The starting design was an antibody Fv modelled against a plasmid stabilization protein from Micrococcales, with its binding loops gathered around one target loop and the neighbouring helices and strands. All structures and effects on binding were computed, not measured.

Target: MTARRVVSTRRADEDIVRALEGYLEAEAREAASDLIQALQDARDLLSMHPSLGSARHAAETGILELRSLALRRFPFILFYTDDADAVRIHRVLHSSRDLPAELTGD

Starting design: VH: QVQLVQSGAEVKKPGASVKVSCKASGYTSTRYYMHWVRQAPGQGLEWMGEIRSRHDRRNYNEKFNTRVTMTRDTSTSTVYMELSSLRSEDTAVYYCVLEEIKDPTYADYYWGQGTTVTVSS VL: DIQLTQSPSFLSASVGDRVTITCSASTSIYNLEWYQQKPGKAPKLLIYTADKLQSGVPSRFSGSGSGTEFTLTISSLQPEDFATYYCHQLSINTATFGQGTKLEIK

Computed backbone of the complex, before any changes:
Amino acid sequence: MTARRVVSTRRADEDIVRALEGYLEAEAREAASDLIQALQDARDLLSMHPSLGSARHAAETGILELRSLALRRFPFILFYTDDADAVRIHRVLHSSRDLPAELTGD
Amino acid sequence: QVQLVQSGAEVKKPGASVKVSCKASGYTSTRYYMHWVRQAPGQGLEWMGEIRSRHDRRNYNEKFNTRVTMTRDTSTSTVYMELSSLRSEDTAVYYCVLEEIKDPTYADYYWGQGTTVTVSS
Amino acid sequence: DIQLTQSPSFLSASVGDRVTITCSASTSIYNLEWYQQKPGKAPKLLIYTADKLQSGVPSRFSGSGSGTEFTLTISSLQPEDFATYYCHQLSINTATFGQGTKLEIK
């Protein structure tokens, strides 16, 4: 298997910052550190296994290539596509959000 | 061959405390959670709390928050759960459970053999 | 705190039957697990992340669902499947078990 380049959009980066700020405001510094590590490990996993994520949201969003990877211990889901040039993480969303609306909304 | 070996059965009086040990061996990850789960006779499973491997951080079920303490001794690979102010309804089998992190989406689970704690007057 | 409610609490079925157990969560969750417990033994993990089969678990077990509604299915009940089944949610700061479903084979 050849490692794929993994990138995130500006919106995904903003999602990540928001998630981290939430833990820091709650004085949960170690949870924030664990989240950073989980996101780094998820990028490594997607680099080697881009088809690992679930396609369950593709039909309802109309984004056929859309896949999702849920973090085990955190309520965050990485939404990504396996593009020709890179695996692209589009969003990192909390599981309690209205996911179809968040993924299709601008 | 991960093994979790717990300390032996305990009989306690109401108001006392109990400290159960769980010695873990054979795991390879430096990232894990050790959980404690109890089961009263004829009842379901009840999560009591967890202690993390890399941080001195503990999360307790709010039901037990004032009465439970979890500690670890890294030199002996042993985790402890202490429950104070015991009541008869604390009579249960107490399990330690190792959640060994493999990647951000997957972990292996290993259960200790259980420790019976009986609280009777 | 998150509450998990299983249905039914008790189920009697014949060998070969398709059996379905449901778990309802009080809030949207993503990382639901299913456990099997036989009398006198520690629980055994069957399903993690709602729909992923744990290694060494027979393929007749499957999980599905998202949001607040989750299902464990046994496609063809075997005599060794006589047990109590629990759903379980895991997050960074809490874990909760459902009340259990006792499955008897007739």
């Amino acid at each position: 298997m050849t490692a794929r380049r993994v990138v995130s959009t500006r919106r995904a980066d903003e999602d990540i910052v928001r998630a981290l700020e939430g833990y820091l405001e709650a004085e949960a510094r170690e949870a924030a550190s664990d989240l950073i590590q989980a996101l780094q490990d998820a990028r490594d996993l997607l680099s080697m296994h881009p088809s690992l994520g679930s396609a369950r949201h593709a039909a309802e969003t109309g984004i056929l290539e859309l896949r999702s990877l849920a973090l085990r211990r955190f309520p965050f889901i990485l939404f990504y596509t396996d593009d020709a040039d890179a695996v692209r993480i589009h969003r990192v969303l909390h599981s309690s959000r209205d996911l179809p609306a968040e993924l299709t909304g601008d | 061959q991960v093994q979790l070996v717990q300390s032996g059965a305990e009989v306690k009086k109401p108001g006392a405390s109990v400290k159960v040990s769980c010695k873990a061996s054979g795991y390879t990850s430096t990232r894990y959670y050790m959980h404690w789960v109890r089961q009263a006779p004829g009842q379901g499973l009840e999560w009591m709390g967890e202690i993390r491997s890399r941080h001195d951080r503990r999360n307790y079920n709010e039901k037990f928050n004032t009465r439970v303490t979890m500690t670890r001794d890294t030199s002996t690979s042993t985790v402890y759960m202490e429950l104070s102010s015991l009541r008869s309804e604390d009579t249960a089998v107490y399990y330690c459970v190792l959640e060994e992190i493999k990647d951000p989406t997957y972990a292996d689970y290993y259960w200790g053999q259980g420790t019976t704690v009986t609280v009777s007057s | 705190d998150i509450q998990l409610t299983q249905s039914p609490s008790f189920l009697s079925a014949s060998v070969g039957d398709r059996v379905t157990i449901t778990c309802s969560a009080s809030t949207s969750i993503y990382n639901l697990e299913w456990y099997q417990q036989k009398p006198g033994k520690a629980p055994k993990l069957l399903i993690y992340t709602a729909d992923k089969l744990q290694s060494g678990v027979p393929s007749r077990f499957s999980g599905s669902g998202s949001g607040t509604e989750f299902t464990l299915t046994i496609s063809s009940l075997q005599p060794e499947d006589f047990a109590t089944y629990y759903c379980h949610q895991l997050s960074i700061n809490t874990a909760t078990f459902g009340q259990g479903t006792k499955l008897e084979i007739k």

Numbering is sequential along each chain; binder residues are labelled heavy or light, and all others belong to the target. Target Arg72 and Arg73 lay at the centre, held by heavy Glu50, heavy Glu99 and light Glu33. Heavy Pro104 rested on the helix spanning Ala38 to Leu45, while light Tyr30 and light Asp51 met Arg56. Each mutant was built on, and compared with, the best design so far, termed the incumbent.

## Mutant 1

Heavy E99M+T105I+Y106R replaced a glutamate salt-bridged to Arg72 and Arg73, a threonine against Leu69 and a tyrosine grazing Arg72. The main finding was a far weaker predicted interaction. No reliable pose emerged, plausibly because an acid was removed and a positive charge added beside two arginines.

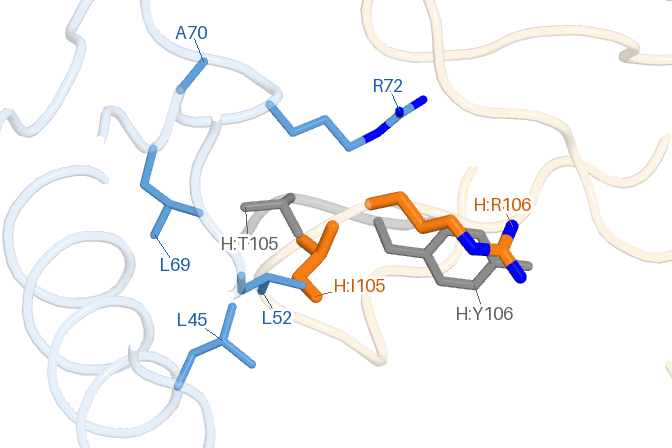
Heavy T105I+Y106R on the earlier pose near target Leu69 and Arg72, with old side chains gray, new ones orange and target residues blue. Here and below, any dashes link polar atoms that lie close in one sampled model; some don't hold up in repeat predictions, and the text doesn't count them.

## Mutant 2

Heavy P104S + light D51S altered the proline lying on Ala38, Asp41, Ala42 and Leu45, and the aspartate paired with Arg56. Swapping these in left a weaker predicted binder. Its placement was uncertain, but serine probably replaced neither the nonpolar ring nor the charge.

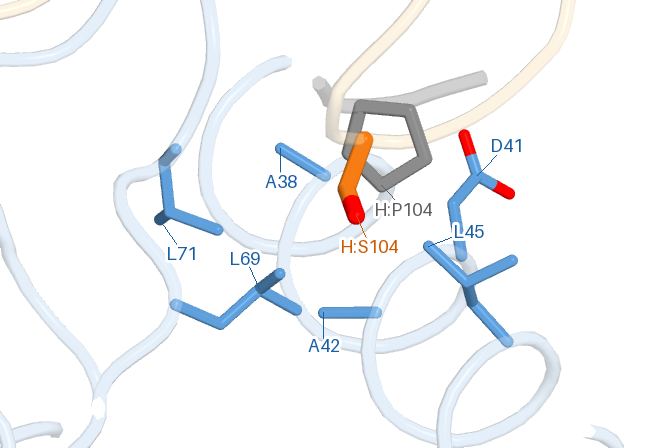
Heavy P104S beside target Ala38, Asp41, Ala42 and Leu45.

## Mutant 3

Heavy R57Y+D103Y+Y109R changed an arginine against Glu30, an aspartate brushing Leu45 and a tyrosine hydrogen-bonded to Arg72. With these applied, binding was expected to weaken sharply. The complex was unresolved; repulsion between heavy Arg109 and target Arg72 may have contributed.

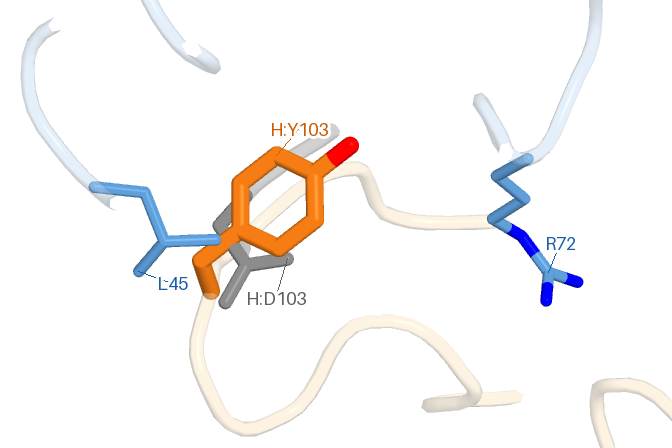
Heavy D103Y on the earlier pose, near target Leu45 and Arg72.

## Mutant 4

Heavy P104E+Y109R + light K52R replaced the proline on the helix, the tyrosine bonded to Arg72 and a lysine just reaching Leu52. This mutant was predicted to associate less readily than the incumbent. Contacts could not be assigned, although both heavy changes risked bringing like charges together, near Asp41 and Arg72.

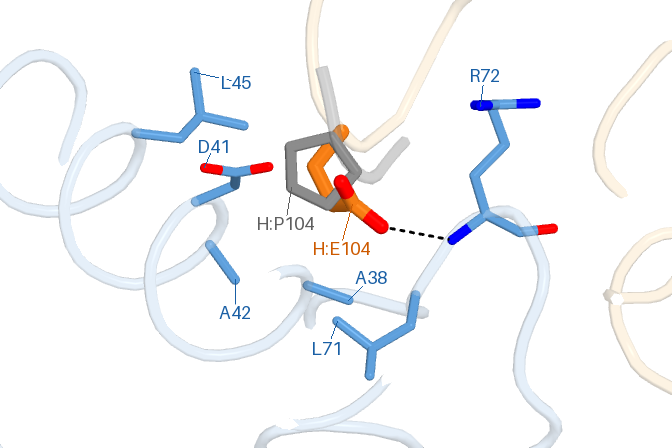
Heavy P104E beside target Asp41, Leu45 and Arg72.

## Mutant 5

Heavy R54K + light S91G changed an arginine with no consistent target contact and a serine grazing Arg73. The pair appeared favorable to predicted binding and was carried forward. Light Gly91 and light Ile92 each gained a backbone hydrogen bond to Arg73, while heavy Lys54 found no steady partner and heavy His55 left Glu30. Glycine may have let the loop fit Arg73 better, though neither change was tested alone.

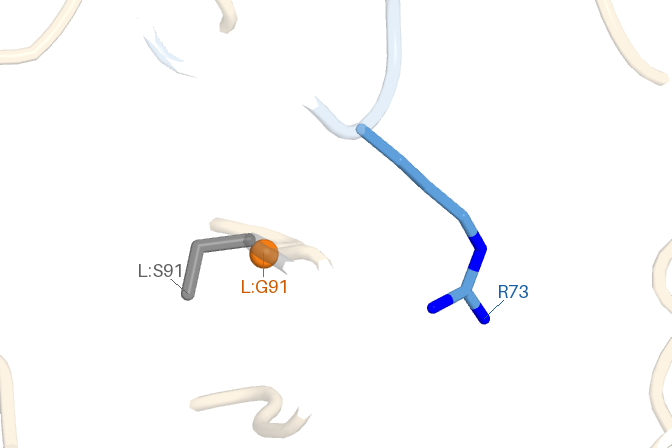
Light S91G beside target Arg73.

## Mutant 6

Heavy R31K + light I92V altered an arginine paired with Asp41 and an isoleucine that touched Phe74 and bound Arg73 through its backbone. Predicted affinity stood about level with that of the incumbent, which was retained. Both new residues kept those contacts, suggesting tolerance of conservative changes, although heavy His35 lost a hydrogen bond to Arg73.

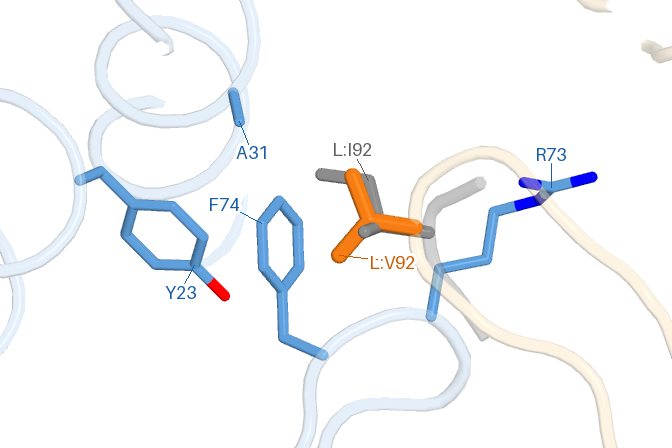
Light I92V near target Arg73 and Phe74.

## Mutant 7

Heavy E99W+P104K replaced the glutamate bridging Arg72 and Arg73 and the proline on the helix. Together they greatly weakened the modelled interaction. No dependable pose remained; the likely costs were lost charge pairing and a long, charged side chain on a largely nonpolar patch.

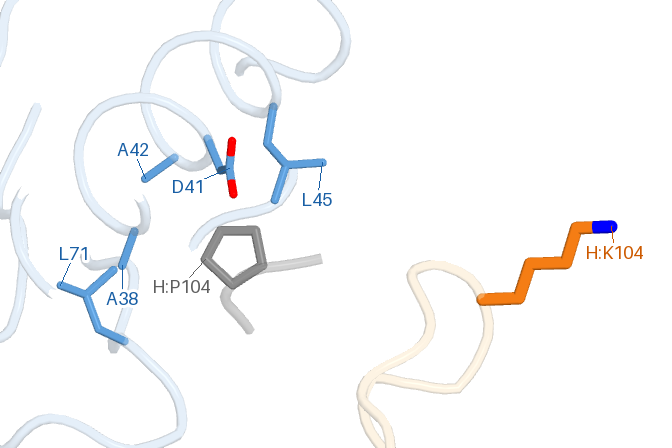
Heavy P104K on the earlier pose, beside target Ala38, Asp41, Ala42 and Leu45.

## Mutant 8

Heavy A107R + light Y30F changed an alanine against Arg72 and a tyrosine that lay on Arg56, Ala70 and Ile77 and hydrogen-bonded to His57 and Ser68. The swap left a much weaker predicted binder, with no settled position. The new arginine may have crowded and repelled Arg72, and phenylalanine lacked the hydrogen-bonding hydroxyl.

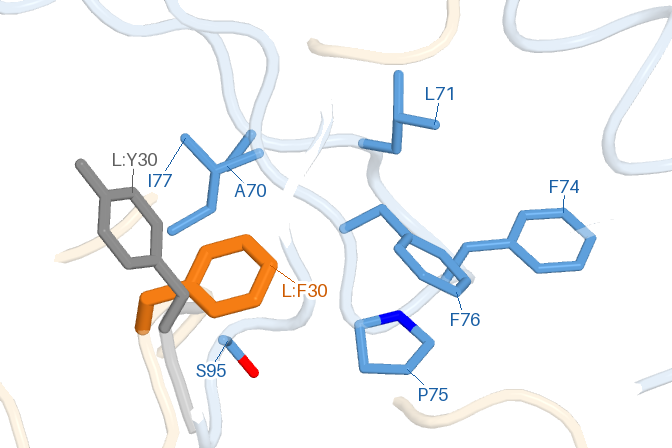
Light Y30F near target Ala70, Pro75 and Ile77.

## Mutant 9

Heavy Y33N+T105V + light I92T replaced side chains resting on Arg73, Leu69 and Phe74, respectively. When these were applied, binding was expected to strengthen, and all were kept. Heavy Val105 reached Leu45 as well as Leu69, and light Thr92 added a hydrogen bond to the Arg73 backbone.

Those gains presumably outweighed several costs. Heavy Asn33 scarcely met Arg73, heavy His35 lost its bond to it, and the like charge of heavy Arg52 came close. Light Glu33 also lost its salt bridge to Arg72.

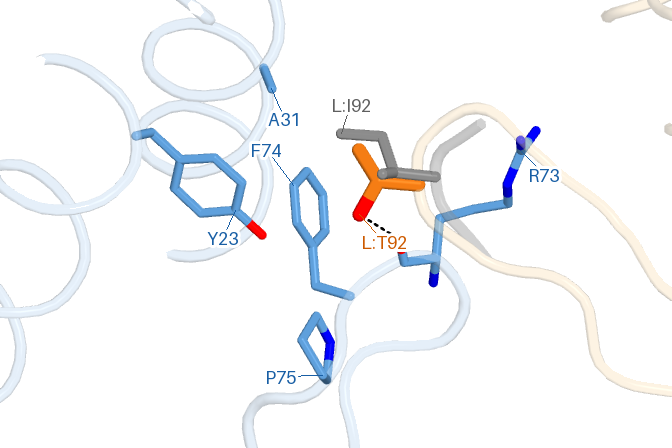
Light I92T near target Arg73, Phe74 and Pro75.

## Mutant 10

Heavy H55G+D103N + light T92I changed a histidine without a steady partner, an aspartate against Leu45 and the threonine bonded to Arg73. The mutant was modelled to associate less readily than the incumbent. Contacts at both heavy positions were unchanged, but light Ile92 lacked the side-chain hydrogen bond, and light Tyr30 lost a contact with Leu99. This supported a role for the threonine hydroxyl without isolating it.

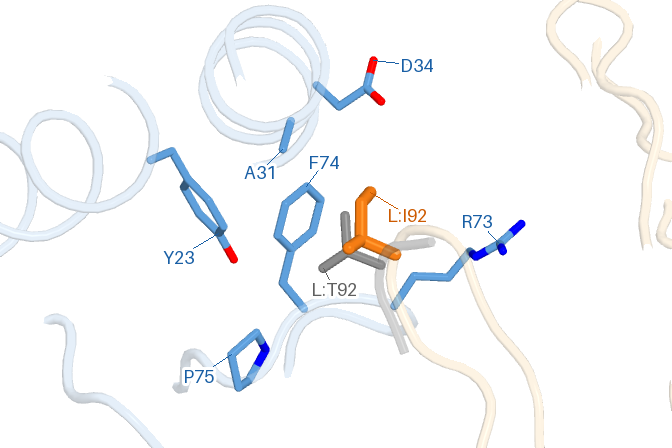
Light T92I near target Asp34, Arg73 and Phe74.

## Mutant 11

Heavy R52K+Y106W + light D51S altered an arginine paired with Asp34 and close to Arg73, a tyrosine skimming Arg72 and the aspartate paired with Arg56. The combination seemed strongly unfavorable to predicted binding. Without a trustworthy pose the cause was unclear, though removal of the acid facing Arg56 was shared with mutant 2.

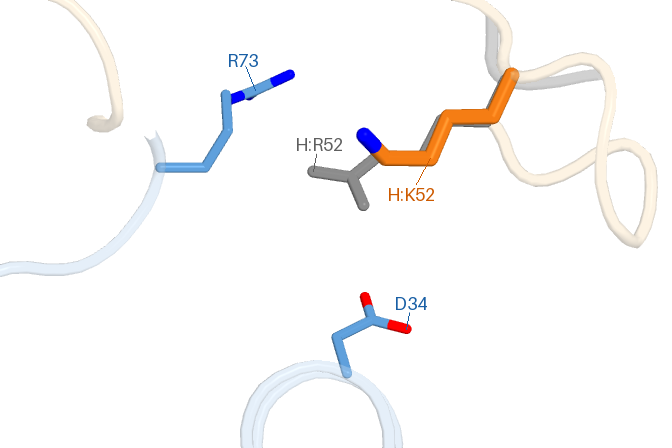
Heavy R52K on the earlier pose, near target Asp34 and Arg73.

## Mutant 12

Light G91P replaced the glycine whose backbone bound Arg73. Computed affinity stood far below that of the incumbent. This single change left no convincing pose, probably because proline's rigid ring disturbed the backbone shape that held Arg73.

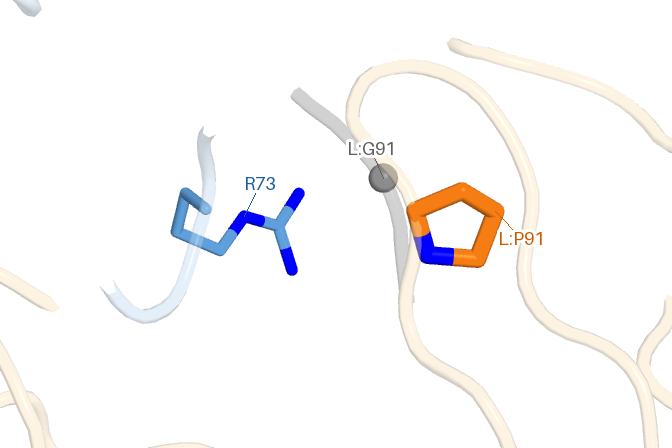
Light G91P beside target Arg73.

## Mutant 13

Light S28G+Y30E+A50V changed a serine against Ser96, the tyrosine spanning Arg56, His57, Ser68 and nearby nonpolar residues, and an alanine without steady contact. The set strengthened the predicted interaction and became the incumbent. Light Glu30 formed a salt bridge with Arg56 while still engaging His57 and Ile77, light Val50 leaned on Arg56, and the light Gly28 backbone bonded to Ser95. Light Asn31 lost its bond to Leu71, but fuller engagement of Arg56 may have more than compensated.

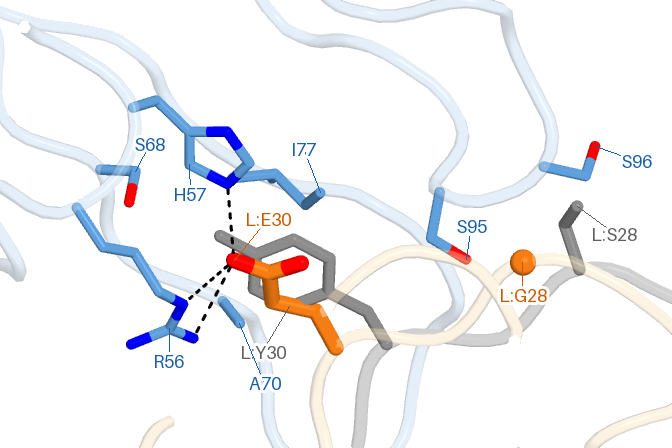
Light S28G+Y30E near target Arg56, His57, Ile77 and Ser95.

## Mutant 14

Heavy H35F+V105P + light L90V replaced a histidine grazing Arg73, the valine on Leu45 and Leu69, and a leucine against Arg73. These swaps left a far weaker binder in the prediction. Light Val90 still met Arg73 and heavy Phe35 had no steady partner. Heavy Pro105 shifted to Asp41 and Asp44, while heavy Pro104 left Ala38, Asp41 and Ala42. Consecutive prolines likely reshaped the loop, a cost that new contacts with Ser33, Gln37 and Arg73 did not repay.

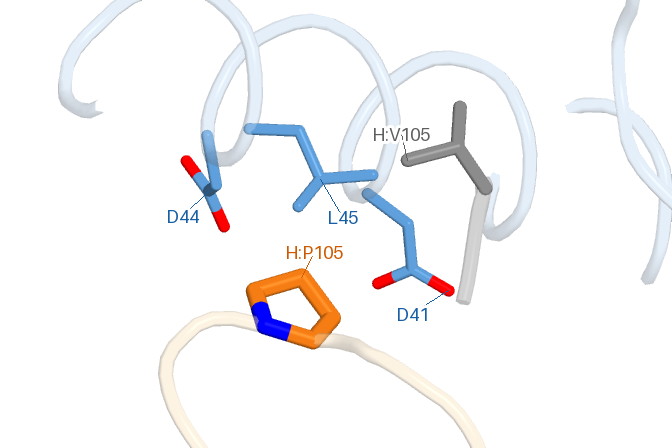
Heavy V105P near target Asp41, Asp44 and Leu45, with the old binder laid onto the new pose.

## Mutant 15

Heavy V105I + light E30Y+V50A changed the valine on Leu45 and Leu69 and two residues engaging Arg56. Once these were applied, binding was expected to weaken greatly, and no clear pose formed. Undoing the Arg56 contacts probably mattered; isoleucine, also present in mutant 1, may have been too large for its site.

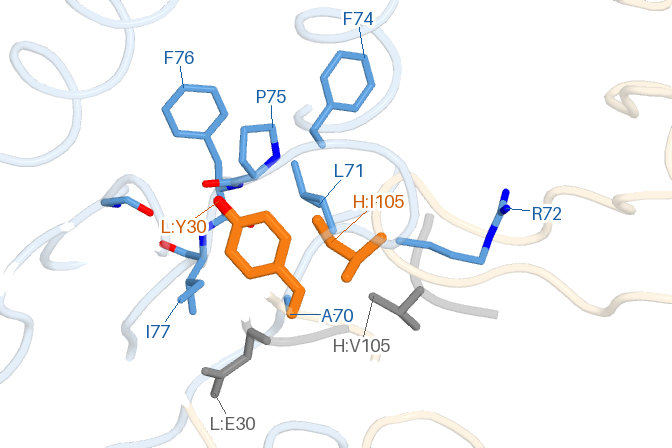
Heavy V105I + light E30Y on the earlier pose, near target Ala70, Arg72 and Ile77.

## Mutant 16

Heavy Y109L replaced the tyrosine hydrogen-bonded to Arg72. The mutant was predicted to associate more readily than the incumbent and was adopted. Heavy Leu109 hardly reached Arg72, but light Glu33 regained its salt bridge there. A smaller, neutral side chain may have let Arg72 settle among its acidic partners.

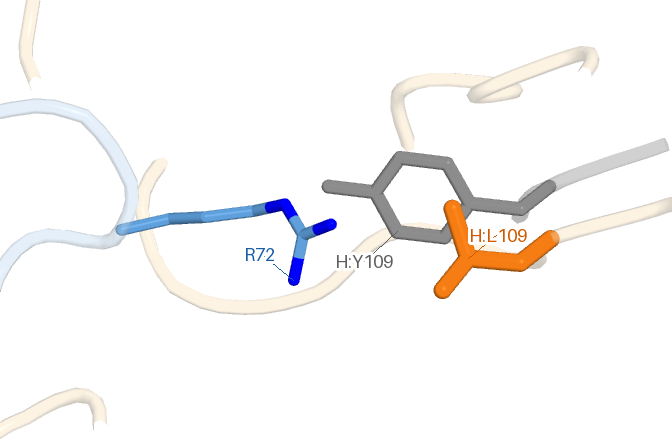
Heavy Y109L beside target Arg72.

## The final design

Mutant 16 was the best overall, with a confidently modelled interface and predicted binding far better than at the start. It carried heavy Y33N+R54K+T105V+Y109L and light S28G+Y30E+A50V+S91G+I92T.

Final design: VH: QVQLVQSGAEVKKPGASVKVSCKASGYTSTRYNMHWVRQAPGQGLEWMGEIRSKHDRRNYNEKFNTRVTMTRDTSTSTVYMELSSLRSEDTAVYYCVLEEIKDPVYADLYWGQGTTVTVSS VL: DIQLTQSPSFLSASVGDRVTITCSASTGIENLEWYQQKPGKAPKLLIYTVDKLQSGVPSRFSGSGSGTEFTLTISSLQPEDFATYYCHQLGTNTATFGQGTKLEIK

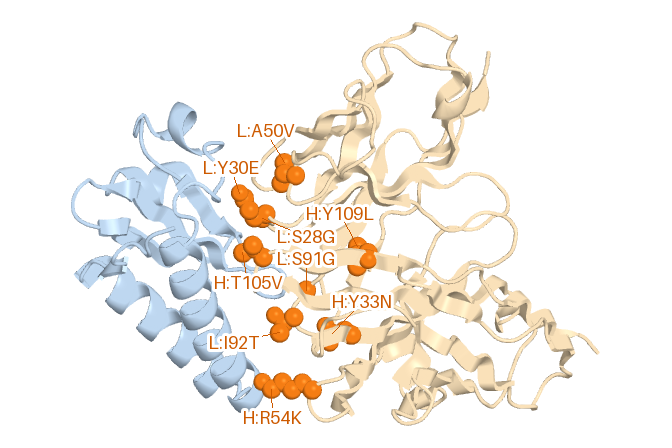
The final complex, with the target pale blue, the binder pale orange and side chains that differ from the start as orange spheres.

## What the predictions favored

The predictions favored acids facing the target's arginines: heavy Glu50, heavy Glu99 and light Glu33 around Arg72 and Arg73, and light Glu30 and light Asp51 at Arg56, backed by nonpolar light Val50. Conversely, basic heavy Lys54 and heavy Arg57 faced the acidic patch of Glu30 and Asp34 in the final model.

The helix and nearby Leu69 suited compact nonpolar residues, heavy Pro104 and heavy Val105. Arg73 was best held by flexible light Gly91 and hydroxyl-bearing light Thr92, and leucine was preferred to tyrosine at heavy 109.

The predictions disfavored removing the acids, adding arginine near Arg72, replacing heavy Pro104, or placing proline at light 91 or heavy 105. Only light G91P and heavy Y109L were tested alone, so the other preferences were inferred from combined changes and modelled contacts.